The target is a PqqD family protein from Gemmatimonadales: MNSDASLPVANPSVIFRELPEGGVIFSTVDEVYFGLNEVGARVWTLLPPVSRTFGEVVAALRAAYPDVDAEVIRTDVAELLAELERHGLLIGAGVPAAASAAREPQPR

The starting antibody Fv, numbered sequentially along each chain, is: VH: QVQLVESGGGVVQPGRSLRLSCASSGFTLSRFNMHWVRQPPGKGLEWVAFISYMRGKTYYSDSVKGRFTISRDNSKNTVYLQMNSLRAEDTALYYCARDDSRGLLLYGLDYWGQGTLVTVSS VL: EIVLTQSPSSLSASVQDRVTITCRASQVIYQLLAWFQQKPGKAPKLLIYAASNLQSGVPSRFRGSGSGTDFTLTISSLQPEDFATYYCQQSLQQHSTFGGGTKVDIK

Predicted complex (target, then binder):
């Protein structure tokens, strides 16, 4: 993902709750929980409006995890964003929530 | 294909130390969290230790905290369990397991090794 | 520490029986519970993650359900290869824990 790429935004139909070791996302449409580990919860809290671009999220994680290779961080953030979008937890910038309604959950 | 192979088990006296190794192949170890899980003969599974891929944060069960240390060497594709001050209750088959939860906790401990047996007896 | 209590600890069943195993958590773990199958001399095998999601390659006769503190693993029609011990595991905390196991034996 290009460092200047605009970030997707949290689907307004979900509720995030931070926990001591991570977080949970509740889909109010599907009435289902999704768990996030510490890294995943940090990425979630960095979504717009906190950060605007992919590069800003990567920079924040590099500061938090200075011993981790930058390419690992970039790859893992891109994969996580894609996974969250696949589950309907994120929507594209400027796309109405109704048009981006959560896709049917799929087992991995 | 993903493989995990544990080694370093054996018979030791109480109070002694052992170091277990978990050799990984078929995946990029540096991108995965890893666990040690043990099973005393004829008994259930007991979680032992965790190491995060992102900053090497570690967690231990209360039964081993202060005595066991989990570590990893990504350049050798290997996870270690240093076991000090061994006790009879540490006798178990020790598994390493891969945790595919790299952000989203949808996945579990998807690959396990076959285990290495540690016997602590006088 | 999150304690997981499985019941029953063992059961006897015949091929084609419907088998139900429960796991109760000492505190809310949402849907962050996994089920494992273990056969003698083998490593555990992941069956169910996030309470109800079937792992790839697991037969559809296995079904996980529940949320919060009460969870169930159901085998709709027991097959000869399903005689094994089953464990639940909470995936909410990195200080992970397993249930005590449920052994499913041939009647």
């Amino acid at each position: 993902m290009n460092s200047d790429a605009s970030l997707p935004v949290a689907n307004p139909s979900v509720i995030f709750r931070e926990l001591p070791e991570g977080g949970v996302i509740f889909s109010t449409v599907d009435e289902v929980y999704f768990g996030l580990n510490e890294v995943g919860a940090r990425v979630w809290t960095l979504l717009p409006p906190v950060s605007r671009t992919f590069g800003e999220v990567v920079a924040a994680l590099r500061a938090a995890y200075p011993d981790v290779d930058a390419e690992v961080i970039r790859t893992d953030v891109a994969e996580l964003l894609a996974e969250l979008e696949r589950h309907g937890l994120l929507i594209g910038a400027g796309v109405p929530a109704a048009a981006s309604a959560a896709r049917e959950p799929q087992p991995r | 294909q993903v493989q995990l192979v544990e080694s370093g088990g054996g018979v030791v006296q109480p109070g002694r130390s052992l170091r277990l190794s978990c050799a990984s192949s078929g995946f990029t170890l540096s991108r995965f969290n890893m666990h040690w899980v043990r099973q005393p003969p004829g008994k259930g599974l007991e979680w032992v230790a965790f190491i995060s891929y992102m900053r090497g944060k570690t967690y231990y069960s209360d039964s081993v905290k202060g005595r066991f240390t989990i570590s990893r060497d990504n350049s050798k594709n290997t996870v270690y369990l240093q076991m000090n001050s061994l006790r009879a209750e540490d006798t178990a088959l020790y598994y390493c397991a891969r945790d595919d939860s790299r952000g989203l906790l949808l996945y579990g401990l998807d690959y396990w090794g076959q285990g290495t047996l540690v016997t602590v007896s006088s | 520490e999150i304690v997981l209590t499985q019941s029953p600890s063992s059961l006897s069943a015949s091929v084609q029986d419907r088998v139900t195993i429960t796991c109760r958590a000492s505190q809310v773990i949402y849907q962050l519970l996994a089920w494992f199958q273990q056969k003698p001399g083998k490593a555990p095998k992941l069956l169910i993650y996030a309470a109800s999601n079937l792992q790839s390659g697991v037969p559809s006769r296995f079904r996980g359900s529940g949320s919060g503190t009460d969870f169930t693993l159901t085998i709709s029609s027991l097959q000869p290869e399903d005689f094994a011990t089953y464990y639940c595991q909470q995936s909410l905390q990195q200080h992970s824990t397993f249930g005590g196991g449920t052994k499913v034996d041939i009647k």

All structures and binding changes here are computational predictions, not experimental observations.

Q: VH R31 forms salt bridges with target D76 and E79, and VL Y30 rests on target V24 and Y33. Are VH R31K and VL Y30I together harmful or helpful to the complex?

A: Very harmful, by prediction, so the starting design stays. I30 keeps those neighbors, but K31 only grazes target T75 and D76. Lysine may bridge the acids less well than arginine's broad guanidinium group.

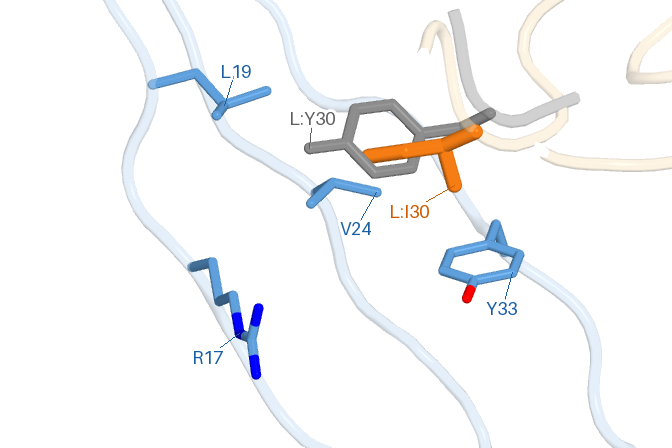
VL Y30I beside target V24 and Y33, with the old side chain gray, the new one orange and target residues blue. Here and below, any dashes link polar atoms that lie close in one sampled model; the description keeps to bonds found in a majority of the models.

Q: VH L104 packs against target F34 and L84, while VL S56 has no lasting contact. Predict the outcome of VH L104R with VL S56D.

A: Complex formation is predicted to be disfavored, and both are dropped. R104 moves to target L80 and the N37 backbone, and VH R102 loses its salt bridge to target E79. Charge probably suits this hydrophobic patch poorly, though D56, still out of contact, could contribute.

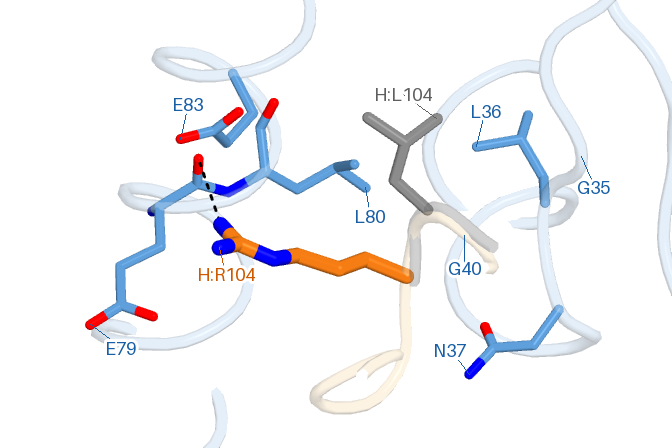
VH L104R near target N37 and L80.

Q: VL Y30 lies on target V24 and Y33, while VL N53 and L54 make no steady contact. How would VL Y30P, N53E and L54Q change the interaction?

A: They are expected to weaken it and are discarded. P30 touches the same residues, but VL Q31 loses its hydrogen bond to the target Y33 backbone. Proline may constrain the loop unfavorably.

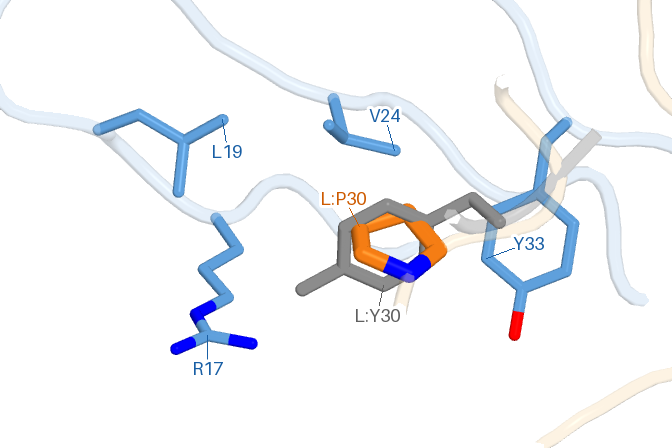
VL Y30P beside target V24 and Y33.

Q: VL L32 sits against target G35, and VL Q93 against target E21. Would VL L32K and Q93R hurt how this binder sticks?

A: Yes, they are predicted to hurt badly, and neither is kept. K32 stays on target G35, where no side chain can offset its charge, and R93 merely brushes target P20 and E21. Both new charges apparently lack partners.

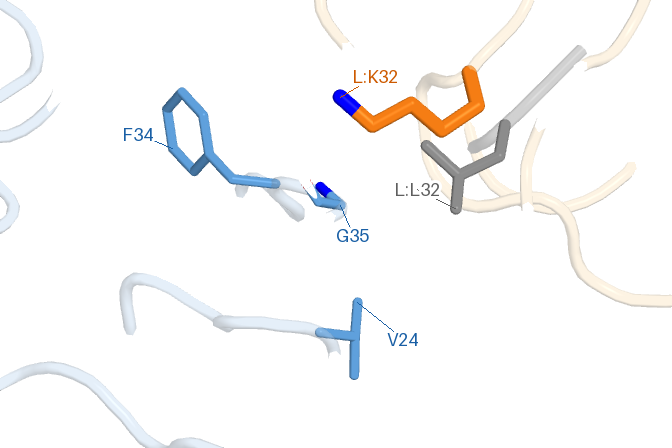
VL L32K near target F34 and G35.

Q: VH S101 grazes target N37, VL L32 contacts target G35, and VL L92 grazes target L19. Is combining VH S101W with VL L32G and L92M harmful or helpful?

A: Strongly harmful in the model, so the starting design stands. W101 packs against target L36 and N37, but G32 and M92 lose contact, and the VL Q31 hydrogen bond disappears. The added bulk seemingly cannot compensate for a loosened VL.

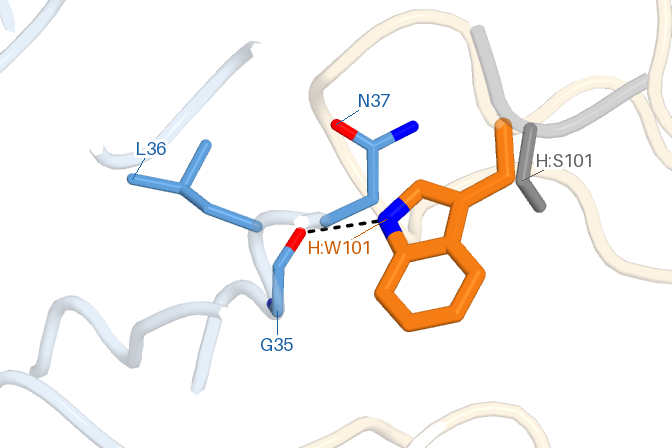
VH S101W beside target L36 and N37.

Q: VH M54 nestles among target V39, Y65, V68 and I73. Predict the outcome of VH M54F.

A: Complex formation is predicted to be favored, making this the best design so far. F54 contacts target V39, Y65 and V68, and VH R55 now leans on target V68 too. A rigid aromatic ring plausibly fills this hydrophobic pocket well.

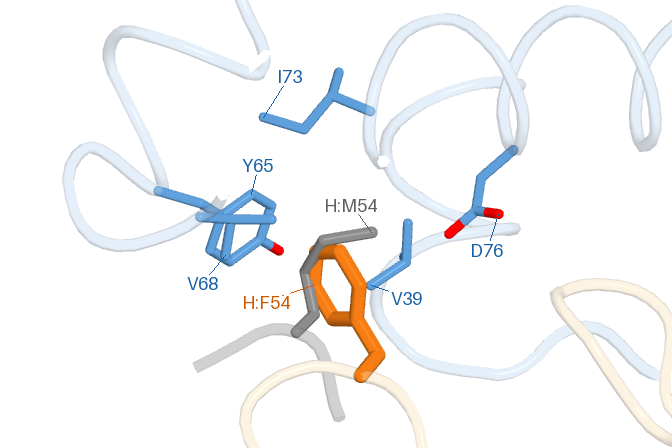
VH M54F among target V39, Y65, V68 and I73.

Q: VH L104 touches target F34, VH Y107 hydrogen-bonds to target E83, and VL Y30 contacts target V24 and Y33. How would VH L104F and Y107F with VL Y30W change the interaction?

A: The model says they would weaken it, so none is retained. The binder shifts, placing F104 between target V39 and L80, and W30 on target R17, L19 and V24. F107 contacts target R108 but lacks the hydroxyl for target E83, one possible cost.

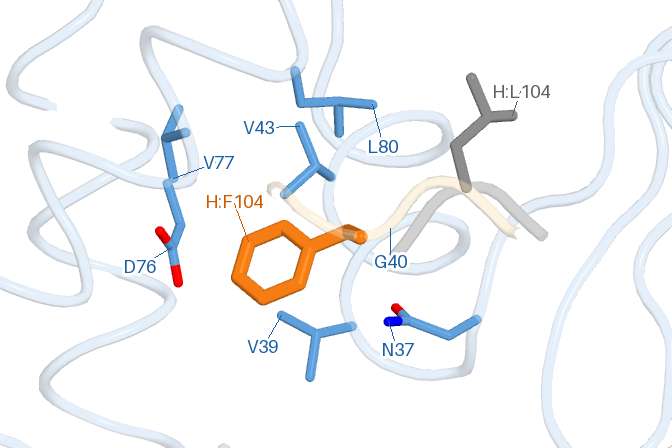
VH L104F near target V39 and L80, with the old binder overlaid on the new pose.

Q: VH Y107 hydrogen-bonds to target E83, and VL L32 rests on target G35. Would VH Y107S and VL L32Q hurt binding?

A: No, they are predicted to help, and this candidate becomes the best design so far. S107 loses contact and Q32 only skims target F34 and G35, while VH L104 gains packing against target E83 and L84. That may contribute, but the contacts do not clearly explain the gain.

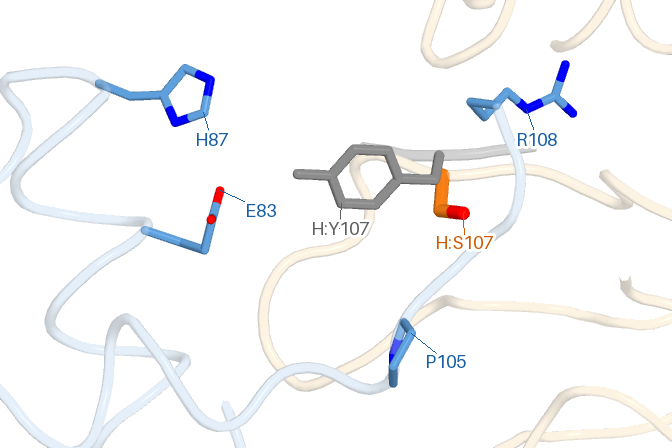
VH Y107S near target E83, H87 and R108.

Q: VH R102 bonds to target N37 and E79, and VH L104 packs against target F34, E83 and L84. Are VH R102V and L104G harmful or helpful?

A: The prediction is very harmful, and the pair is set aside. The pose shifts, V102 touches target E79, and G104 makes a backbone hydrogen bond with target N37. VH L105 loses its hold on target G35 and N37. Surrendering both a salt bridge and leucine packing probably leaves too little grip.

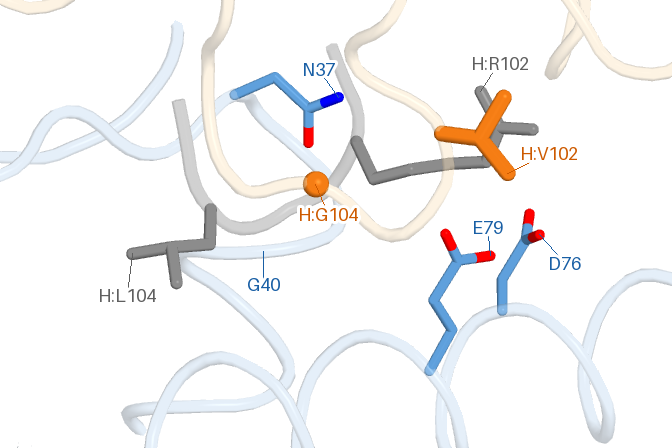
VH R102V and L104G near target N37 and E79, with the old binder overlaid on the new pose.

Q: VH F54 contacts target V39, Y65 and V68, VH G103 bonds to the target N37 backbone, and VH Y111 has no steady contact. Predict the outcome of VH F54M, G103A and Y111F.

A: They are predicted to leave complex formation about unchanged and are not adopted. M54 contacts target V39, V68 and D76, while A103 keeps the backbone bond and reaches target L80. That extra packing might offset losing the ring.

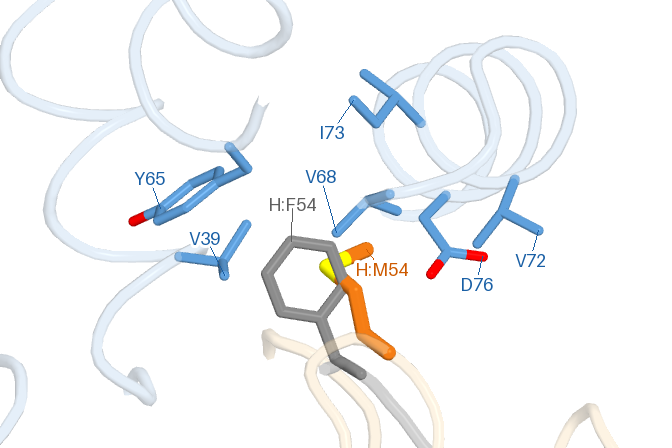
VH F54M among target V39, Y65, V68 and D76.

Q: VH F54 fills the pocket at target V39, VH G103 bonds to target N37, and VL Q93 touches target E21. How would VH F54D and G103L with VL Q93A change the interaction?

A: They are predicted to weaken it greatly and are rejected. No reliable pose emerges, so explanations are tentative: aspartate would bury charge among hydrophobic residues, and leucine might crowd the backbone pairing.

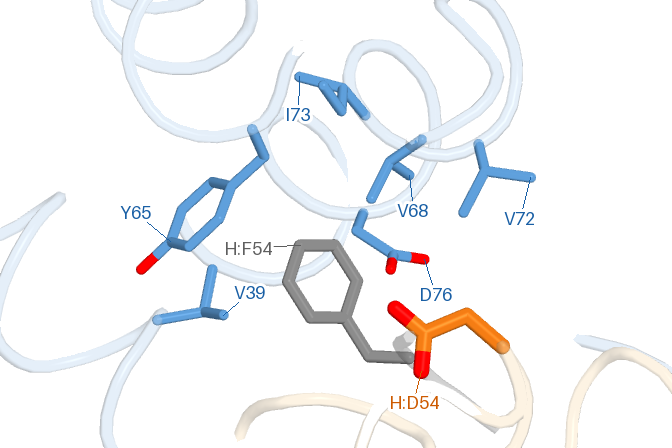
VH F54D near target V39, Y65 and V68, with the variant overlaid on the earlier design's pose.

Q: VH Y53 packs against and hydrogen-bonds to target D76, and VH L106 contacts target F34 and H87. Would VH Y53H and L106I hurt binding?

A: No, the model suggests no real effect, and the best design so far stays. Both replacements keep these contacts, presumably because histidine can also donate a hydrogen bond and isoleucine resembles leucine.

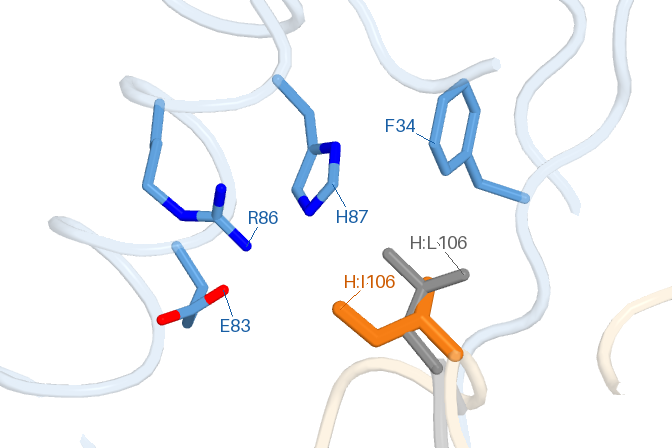
VH L106I beside target F34 and H87.

Q: VH R102 bonds to target N37 and E79, VH L104 contacts target F34, E83 and L84, and VH S107 has no stable partner. Are VH R102V, L104G and S107Y harmful or helpful?

A: Helpful, by prediction, and all are carried forward. In a shifted pose, V102 packs against target E79, E83 and R108, G104 pairs with the target N37 backbone, and Y107 hydrogen-bonds to target E83 and H87. VH D100 regains its salt bridge to target R108. The same pair fares far worse with S107, so tyrosine makes the difference here, probably by anchoring the rearranged loop.

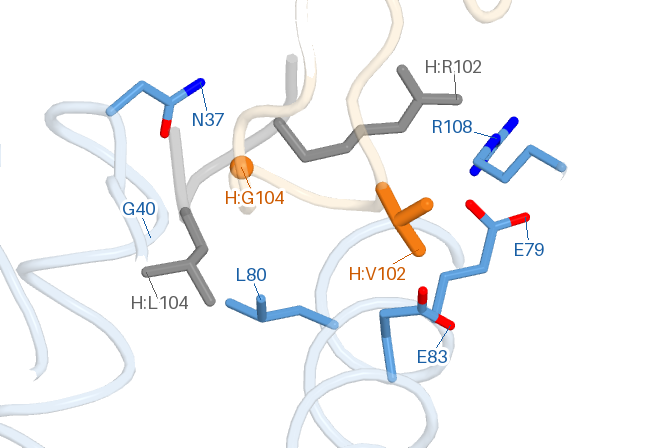
VH R102V and L104G near target N37, E79 and E83, with the old binder overlaid on the new pose.

Q: VH Y53 hydrogen-bonds to and rests on target D76, while VH L109 makes no lasting contact. Predict the outcome of VH Y53H with L109I.

A: Complex formation is predicted to be favored, and both join the best design so far. H53 keeps the hydrogen bond, and I109 stays out of contact. VL Y30 gains packing on target V24 and Y33, and VL Q31 on target V32. The benefit may be indirect, and neither mutation can be credited alone.

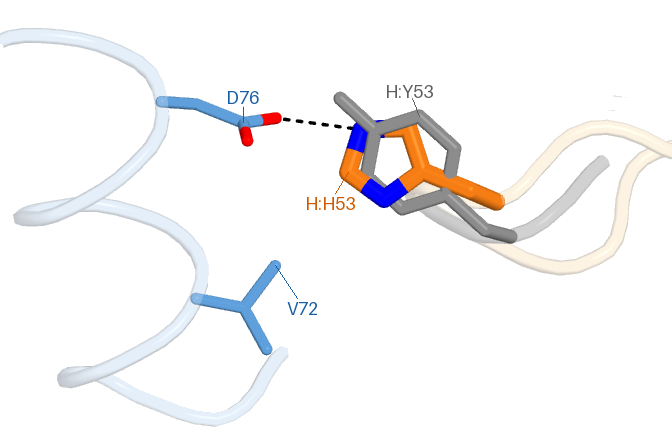
VH Y53H beside target V72 and D76.

Q: VH F54 contacts target V39, Y65, V68 and I73, VH K57 grazes target E21 and E38, and VL N53 lacks steady contact. How would VH F54D and K57I with VL N53S change the interaction?

A: They are expected to weaken it and are left out. D54 retains only target V68, I57 loses contact, and VH R55 loses its salt bridge to target D67. Again, aspartate seems ill suited to the hydrophobic pocket.

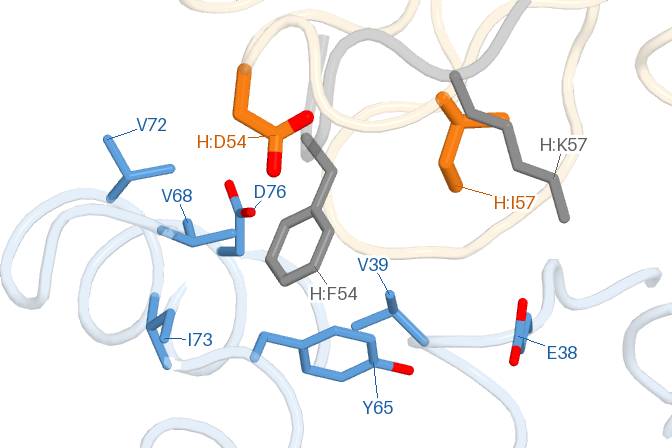
VH F54D and K57I near target E38, V39, Y65 and V68.

Q: VH G104 pairs with the target N37 backbone, and VH L106 pairs with that of target G35 while packing along target G35 to N37. Would VH G104A and L106Q hurt binding?

A: Yes, they are predicted to hurt, and neither is kept. The backbone bonds survive, A104 reaches target V39, and Q106 adds a hydrogen bond to target N37. However, VH L105 loses target F34, perhaps reflecting a subtly displaced loop.

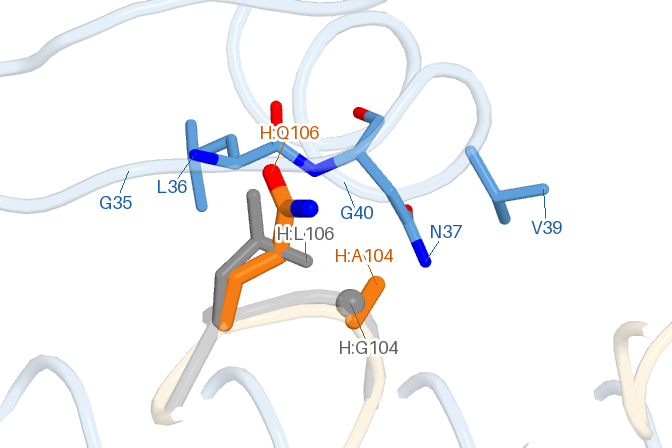
VH G104A and L106Q along target G35, L36, N37 and V39.

The best design overall carries VH Y53H, M54F, R102V, L104G and L109I with VL L32Q. It has a confidently modelled interface and is predicted to bind far better than the start: VH: QVQLVESGGGVVQPGRSLRLSCASSGFTLSRFNMHWVRQPPGKGLEWVAFISHFRGKTYYSDSVKGRFTISRDNSKNTVYLQMNSLRAEDTALYYCARDDSVGGLLYGIDYWGQGTLVTVSS VL: EIVLTQSPSSLSASVQDRVTITCRASQVIYQQLAWFQQKPGKAPKLLIYAASNLQSGVPSRFRGSGSGTDFTLTISSLQPEDFATYYCQQSLQQHSTFGGGTKVDIK

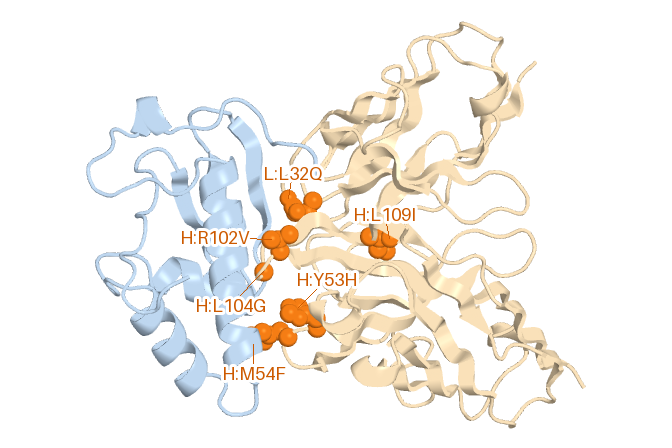
The final complex, with the target pale blue, the binder pale orange and changed side chains as orange spheres.

The predictions favor a hydrophobic residue at VH 54, preferably phenylalanine, for the pocket of target V39, Y65, V68 and I73. The target's acids suit arginine at VH 31, facing D76 and E79, arginine at VH 55, facing D67, and a hydrogen-bond donor at VH 53, facing D76.

In the final pose, VH G104 and L106 pair with the backbone of target N37 and G35, and VH L105 covers target F34, L36 and L84. The favored VH V102 and G104 need VH Y107, which bonds to target E83 and H87. VL Y30 and Q31 hold the strands around target V24 and Y33.

Candidates fare worse in the model when they put charge at VH 54, VH 104 or VL 32, or replace VH R31 or VL Y30. Those mutations all come with others, so these cautions are inferences.